# Shaping a minibinder against an ArsR-type helix-turn-helix protein

The starting design is a 94-residue minibinder that rests its beta strands and neighbouring loops against its target, an HTH arsR-type domain-containing protein. Every structure and every effect on binding described here is computed by a predictive model, and none is measured.

Target sequence: MDAQQRNQLAALFHALADPTRLQILEHLKIGEHKVKDLTEHLGLAQSTVSAHLACLRDSELVSVRTQGRASMYSLNDSPQLEQVLSKAGELSRPGITAHHWNEQHPHAEAEK

Starting binder sequence: FLLPVLIKLKQDGEEYFVDALKKSENKYEFAFNFDFFSSDAQYDYFEAVLDYFKDNGFKVKEEAYILAVEMDEKIFEKVLKEMKKIEKEVNAAQ

Predicted structure:
Amino acid sequence: MDAQQRNQLAALFHALADPTRLQILEHLKIGEHKVKDLTEHLGLAQSTVSAHLACLRDSELVSVRTQGRASMYSLNDSPQLEQVLSKAGELSRPGITAHHWNEQHPHAEAEK
Amino acid sequence: FLLPVLIKLKQDGEEYFVDALKKSENKYEFAFNFDFFSSDAQYDYFEAVLDYFKDNGFKVKEEAYILAVEMDEKIFEKVLKEMKKIEKEVNAAQ
Repeated sequence: MDAQQRNQLAALFHALADPTRLQILEHLKIGEHKVKDLTEHLGLAQSTVSAHLACLRDSELVSVRTQGRASMYSLNDSPQLEQVLSKAGELSRPGITAHHWNEQHPHAEAEK
Repeated sequence: FLLPVLIKLKQDGEEYFVDALKKSENKYEFAFNFDFFSSDAQYDYFEAVLDYFKDNGFKVKEEAYILAVEMDEKIFEKVLKEMKKIEKEVNAAQ
């Protein structure tokens, strides 16, 4: 992997590194959505959803098209994205992936 | 950064937000989220803002009611003021 490929991959992971953006992608997996659909499903303000969608558009994870008076958002490359997220889930294992750190850093501070 | 730009269109009596997003040093996007309201005044406002950018020599690209515009950060506040002027002109025409 050359330096350009590392930078591109890092940009992709930056786009995925937000719980709200992951929720948006899960909704788009089942079909196209307009901004209003996402604000209603997620209970988020319009500007918050728009900012996340812009981030996802910049990373080419989603596309937008006009349908009447709506801007309709959809996933690009849904099967590939699903595979990436599935494998990332296997790596992320809850709390145990850093077991050497957890054993040396009791979780008393994590309760907050 | 993101700046919701408040627009009040007289035809609807409702407030709208155009989401202005700074993408990079000289690149901005304005999202006209029409899916919240469906009115001719919103189309008129969108078209007037698009025409403003074209008539004043901005590099502008439109995709699905999102305007991608190249501009210096130092003129961004002036652009916001012009968008408020356009709001008033659209309202006066209704």

The binder's strands face a helical stretch of the target that includes Gln46, Ser47, Ser50, Arg57 and Asp58. One binder loop, carrying Asp35 and Phe36, meets target Lys34, Val35 and Lys36. Another, carrying Ala64 and Tyr65, lies along the target's strands and loop between Val64 and Ser71. Each mutant is made from the current lead, the best design so far, and compared with it. At the outset, that is the starting design.

## The loops and the contacts around target Arg57

The edit D35Y replaces binder Asp35, which rests against target Lys34 and hydrogen bonds to the backbone of target Val35. Predicted binding is greatly reduced, and the mutant cannot be placed reliably on the target. A short, acidic side chain probably suits this spot beside a lysine better than a bulky, neutral ring does.

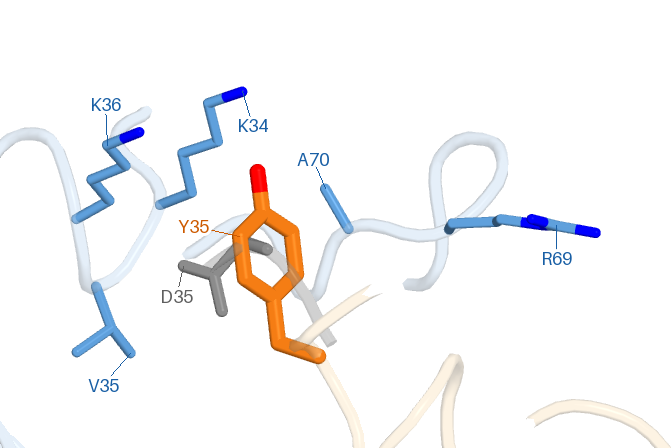
D35Y is shown near target Lys34, Val35 and Lys36, with the old side chain in gray, the new one in orange and target residues in blue. The close-ups each come from a single predicted structure, whose polar contacts are dashed; the description keeps to bonds found in a majority of the models.

Binder Glu63, on the fourth strand, forms a salt bridge with target Arg57 and touches target Val64. With E63L, predicted binding is sharply reduced and the docking becomes uncertain. Leucine could in principle still meet the valine, so the result suggests a preference for a polar or acidic group here, without proving that the salt bridge itself is required.

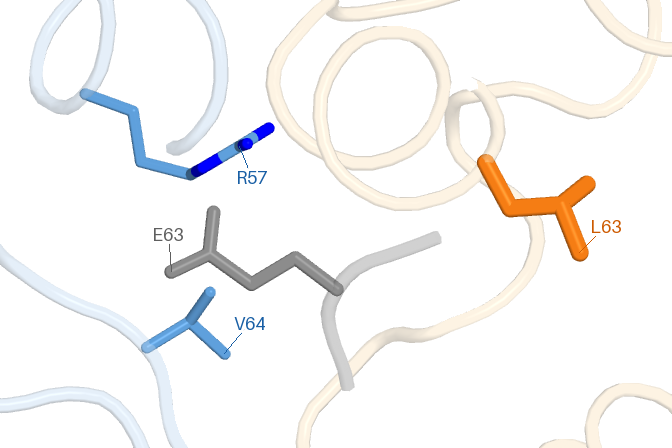
E63L is shown with target Arg57 and Val64.

Y65M removes a binder loop tyrosine that lies against target Thr66 and Arg69 and hydrogen bonds to the backbone of target Gly68. Predicted binding is much reduced, with no dependable bound arrangement. Flexible methionine has neither a flat ring nor a hydroxyl, and either loss may matter.

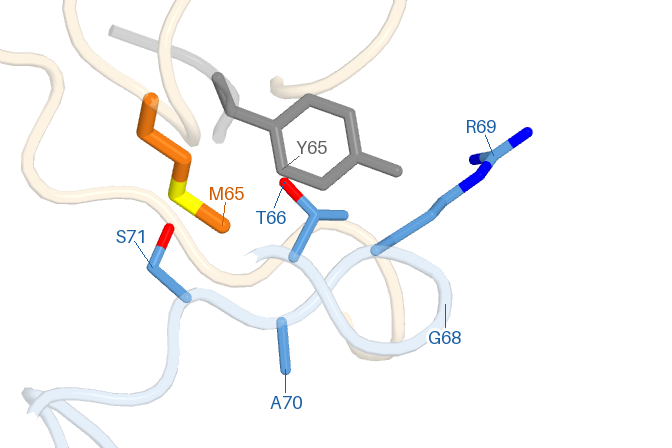
Y65M is shown beside target Thr66, Gly68 and Arg69.

On the third strand, binder Glu29 pairs with target Arg57 but also sits near the like charge of target Asp58. E29F exchanges it for an aromatic ring, and predicted binding is greatly reduced. The new contacts are too uncertain to read. The attraction to the arginine plausibly outweighs any repulsion from the aspartate.

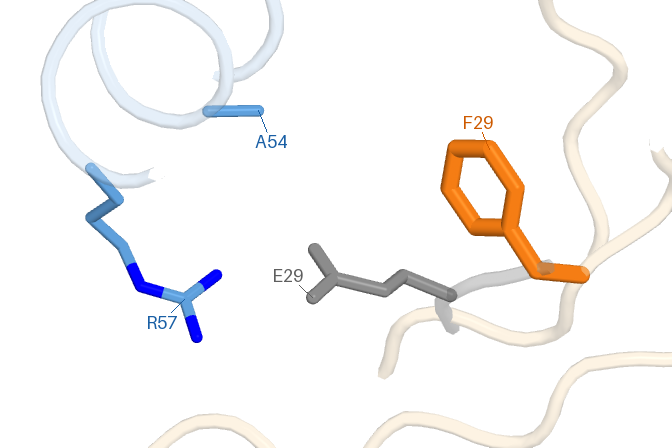
E29F is shown with target Ala54 and Arg57.

E29P replaces the same partner of target Arg57 with proline. Again predicted binding is strongly reduced, and no clear complex emerges. Proline lacks a backbone NH and may disturb the strand, although the missing carboxylate is the simplest explanation common to both edits.

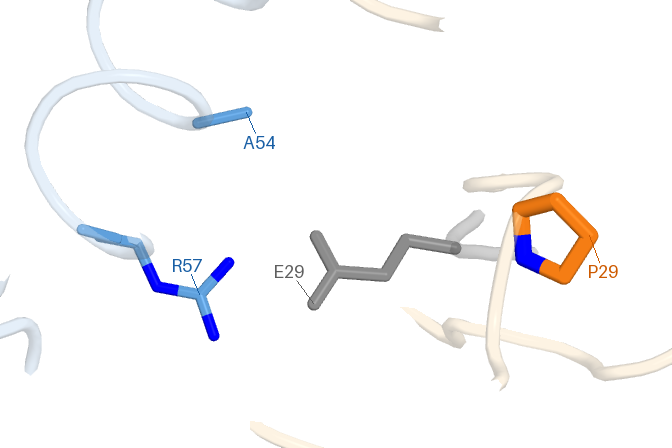
E29P is shown next to target Ala54 and Arg57.

Binder Phe36 spreads its ring over target Val35, Lys36 and Gln46. When F36S shrinks it to serine, predicted binding is greatly reduced and the binder's placement is unresolved. Serine probably gives up the ring's packing without supplying another interaction in return.

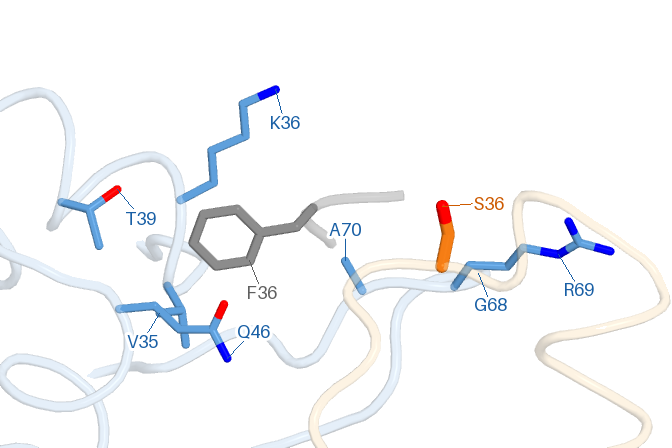
F36S is shown among target Val35, Lys36 and Gln46.

I66H alters the fifth strand, where binder Ile66 leans on target Arg57. Predicted binding is reduced, though less severely than in the preceding mutants, and the modelled position is unreliable. Isoleucine may fit the nonpolar stem of the arginine better than a polar imidazole ring does.

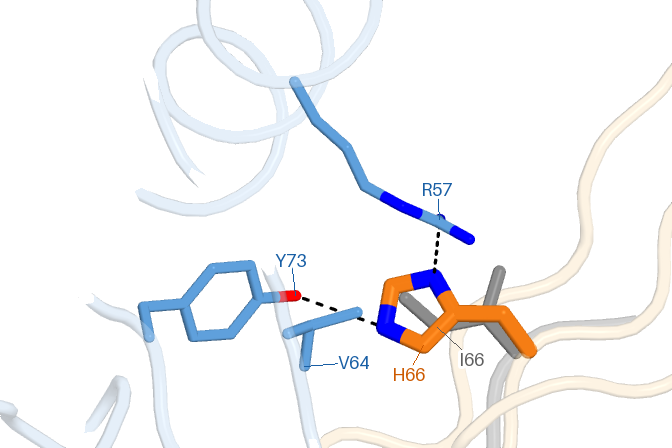
I66H is shown with target Arg57, Val64 and Tyr73.

## The sheet face and the loop near target Lys34

One mutant combines L21M and F36V. Binder Leu21 only grazes target Ala54, while binder Phe36 covers target Val35, Lys36 and Gln46. Predicted binding is essentially unchanged, and neither edit is kept. The new Met21 reaches target Ser50, Ala51 and Ala54, whereas Val36 merely brushes target Lys34. Binder Ser39 also gains a hydrogen bond from its backbone to target Arg69. Added packing on the sheet may offset lost packing in the loop, but the two effects cannot be separated.

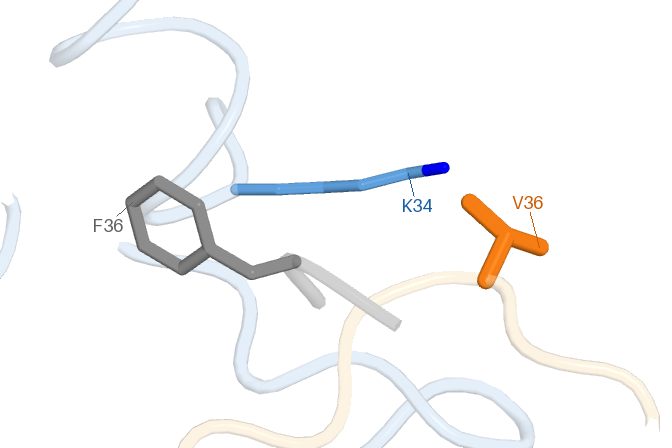
F36V is shown beside target Lys34.

S39Y and I66L together change binder Ser39, a loop residue in marginal contact with target Arg69, and binder Ile66, which lies on target Arg57. Predicted binding is heavily reduced, leaving no trustworthy structure to inspect. Tyrosine could crowd the loop, or leucine's different branching could spoil the fit on the strand.

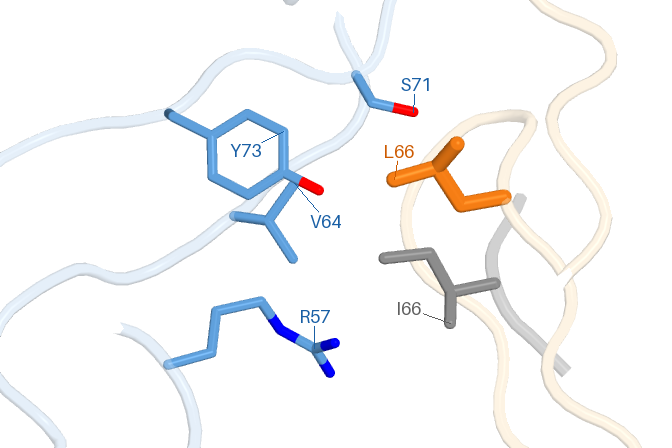
I66L is shown near target Arg57, Val64 and Tyr73.

F34Y adds a hydroxyl to binder Phe34, a loop residue that only skims target Arg69. Predicted binding is greatly reduced, and the binding mode is left in doubt. The slight original contact does not explain so large an effect.

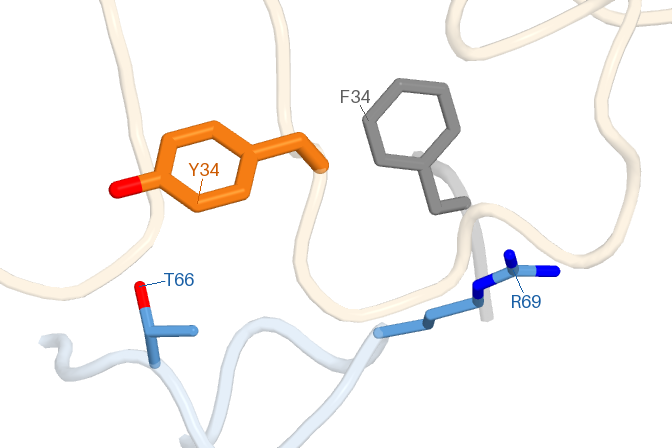
F34Y is shown with target Thr66 and Arg69.

The next mutant pairs L2K with D35Y. Binder Leu2, on the first strand, rests on target Ser47, and binder Asp35 contacts target Lys34 and Val35. Predicted binding is sharply reduced, with no secure placement. Because D35Y alone already has a large effect, this says little about lysine at position 2.

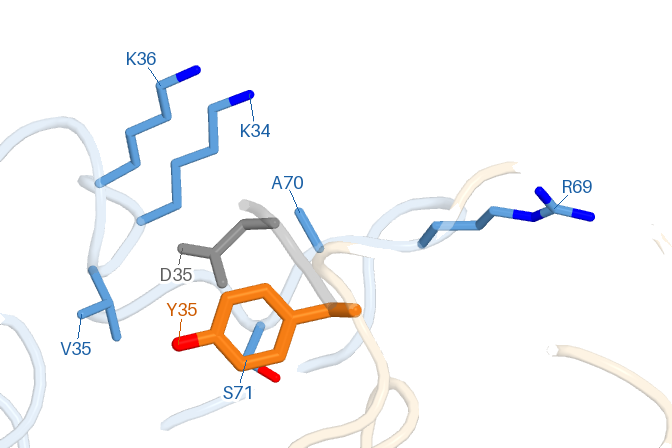
D35Y is shown alongside target Lys34, Val35 and Lys36.

F36D, still made on the starting design, puts an acid in place of the binder ring that covers target Val35, Lys36 and Gln46. Predicted binding is greatly improved, and this mutant becomes the current lead. The new Asp36 forms a salt bridge with target Lys34, and binder Asn33 now touches target Val35. Serine and valine are also smaller than phenylalanine, but neither can pair with a lysine, so charge is the likely advantage. A position that makes hydrophobic contacts can still prefer a charged residue when a partner is within reach.

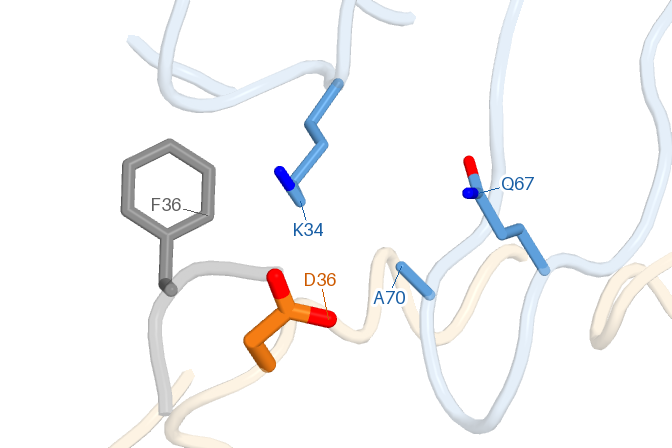
F36D is shown with target Lys34, Gln67 and Ala70.

## The contacts around target Ser47 and Ser71

With Asp36 carried forward, L2V shortens the binder leucine that rests on target Ser47. Predicted binding is greatly reduced, and the complex is poorly defined. In this background, the smaller side chain may leave too little packing between the sheet and the target helix.

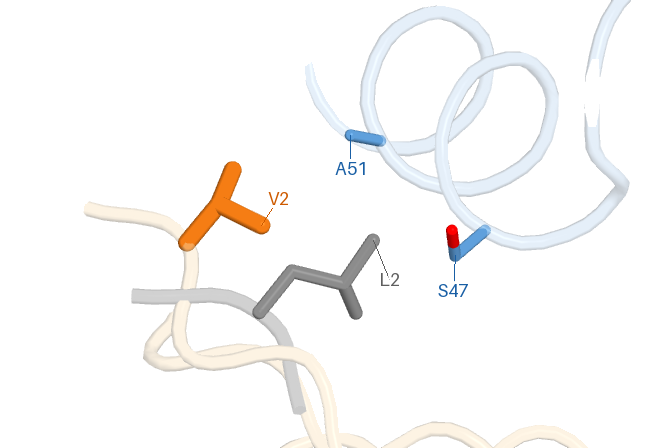
L2V is shown beside target Ser47 and Ala51.

S38Q and Y65T change both binder loops at once. In the current lead, Ser38 lightly touches target Arg69, while Tyr65 contacts target Thr66, Gly68 and Arg69. Predicted binding is much reduced, and the new contacts cannot be assigned. Loss of the tyrosine would fit the earlier Y65M result, although the longer glutamine may contribute.

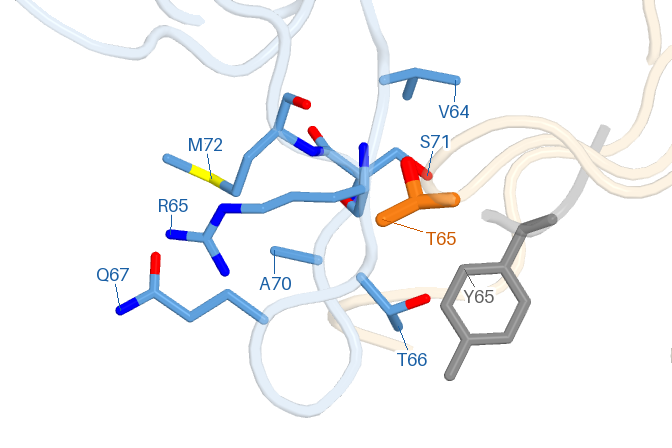
Y65T is shown near target Val64, Arg65, Thr66 and Ser71.

Binder Phe34 now makes a backbone-to-backbone hydrogen bond with target Ser71. The edit F34L leaves predicted binding strongly reduced, without a convincing docked structure. Leucine has the same backbone groups, so that bond alone cannot explain the result. Taken with F34Y, it suggests that phenylalanine's exact shape helps to organize the loop.

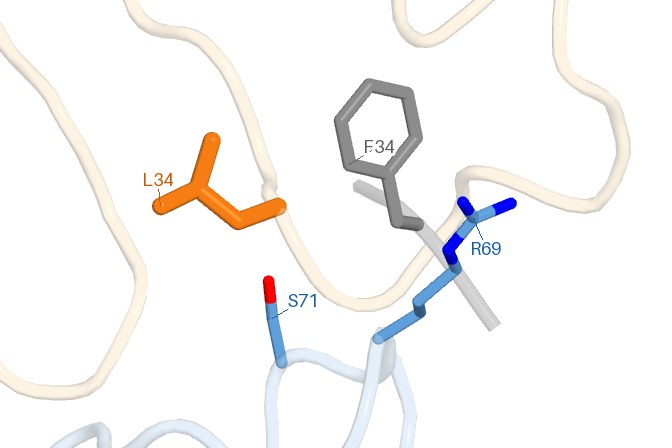
F34L is shown with target Arg69 and Ser71.

Another mutant combines L2V with A31M. Binder Leu2 contacts target Ser47, while binder Ala31, on the third strand, has no consistent contact with the target. Predicted binding is improved, and both edits join Asp36 in the current lead. Val2 sits against target Ser47 and Ala51, and Met31 reaches target Ser50, although binder Glu63 loses its salt bridge to target Arg57. Since L2V alone is harmful in the same background, methionine makes the difference, perhaps by adding packing that lets the shorter valine settle against the helix. Whether valine helps at all is unknown, because A31M is not tested alone.

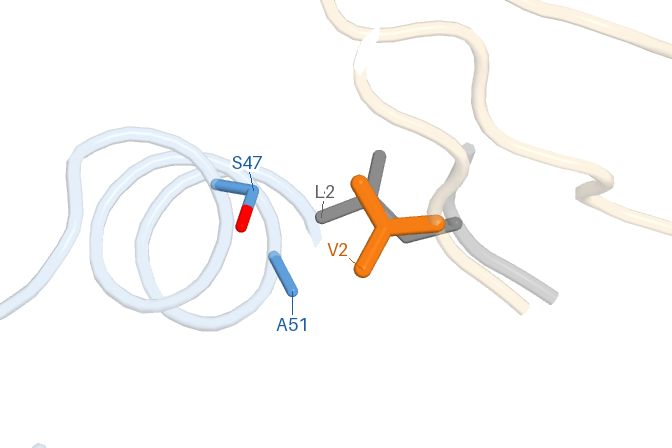
L2V is shown with target Ser47 and Ala51.

F17E changes a residue on the binder's second strand, Phe17, whose backbone hydrogen bonds to target Gln46. Predicted binding is improved, and the edit is kept. Glu17 retains that bond, lies against target Gln46 and adds a hydrogen bond to the backbone of target Ser47. A carboxylate can accept a bond from a backbone NH, as a phenyl ring cannot, which probably accounts for the gain.

Contacts also shift elsewhere and may contribute. The backbone bond between binder Phe34 and target Ser71 is regained, and binder Tyr43 bonds to the backbone of target Arg69. Binder Asn33 loses its packing against target Gln46, as do binder Phe37 and Tyr65 against target Arg69.

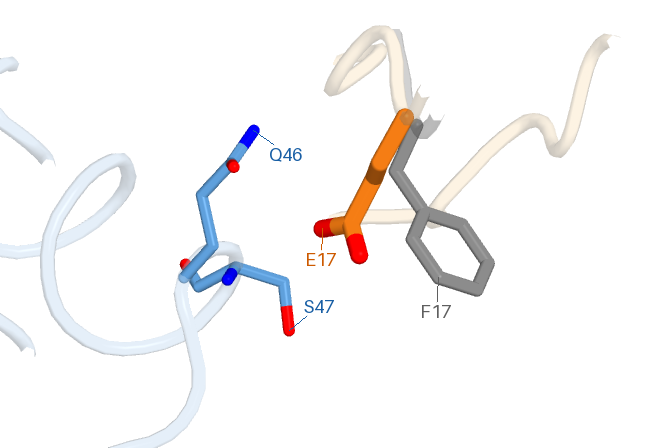
F17E is shown next to target Gln46 and Ser47.

## The interface as a whole

The best design in the series carries L2V, F17E, A31M and F36D. Its predicted binding is greatly improved over the start, and its interface is modelled with confidence.

Final binder sequence: FVLPVLIKLKQDGEEYEVDALKKSENKYEFMFNFDDFSSDAQYDYFEAVLDYFKDNGFKVKEEAYILAVEMDEKIFEKVLKEMKKIEKEVNAAQ

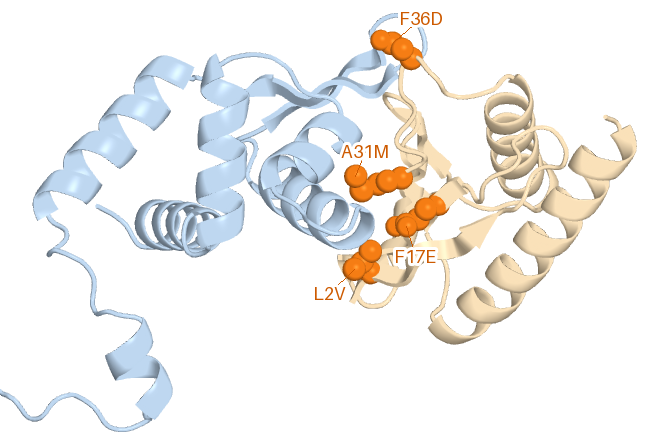
The whole final complex is shown with the target in pale blue, the binder in pale orange and the side chains that differ from the start as orange spheres.

The predictions favor acidic binder residues opposite the target's basic ones: Asp35 and Asp36 beside target Lys34, and Glu29 against target Arg57. Binder Asp40 likewise pairs with target Arg69, though no edit tests it. At binder position 63, glutamate is preferred to leucine, even though its salt bridge does not persist.

Along the target helix, the favored binder offers hydrogen bonds from Glu17 and Asp19, with nonpolar packing from Met31 and Val2. The valine is supported only in the company of the methionine. Elsewhere on the binder, the predictions favor keeping phenylalanine at 34, tyrosine at 65 and isoleucine at 66. They argue against replacing the acids at 29, 35 or 63 with nonpolar or aromatic residues, against even modest changes to Phe34, and against a small, neutral side chain such as serine at 36, where a negative charge serves best.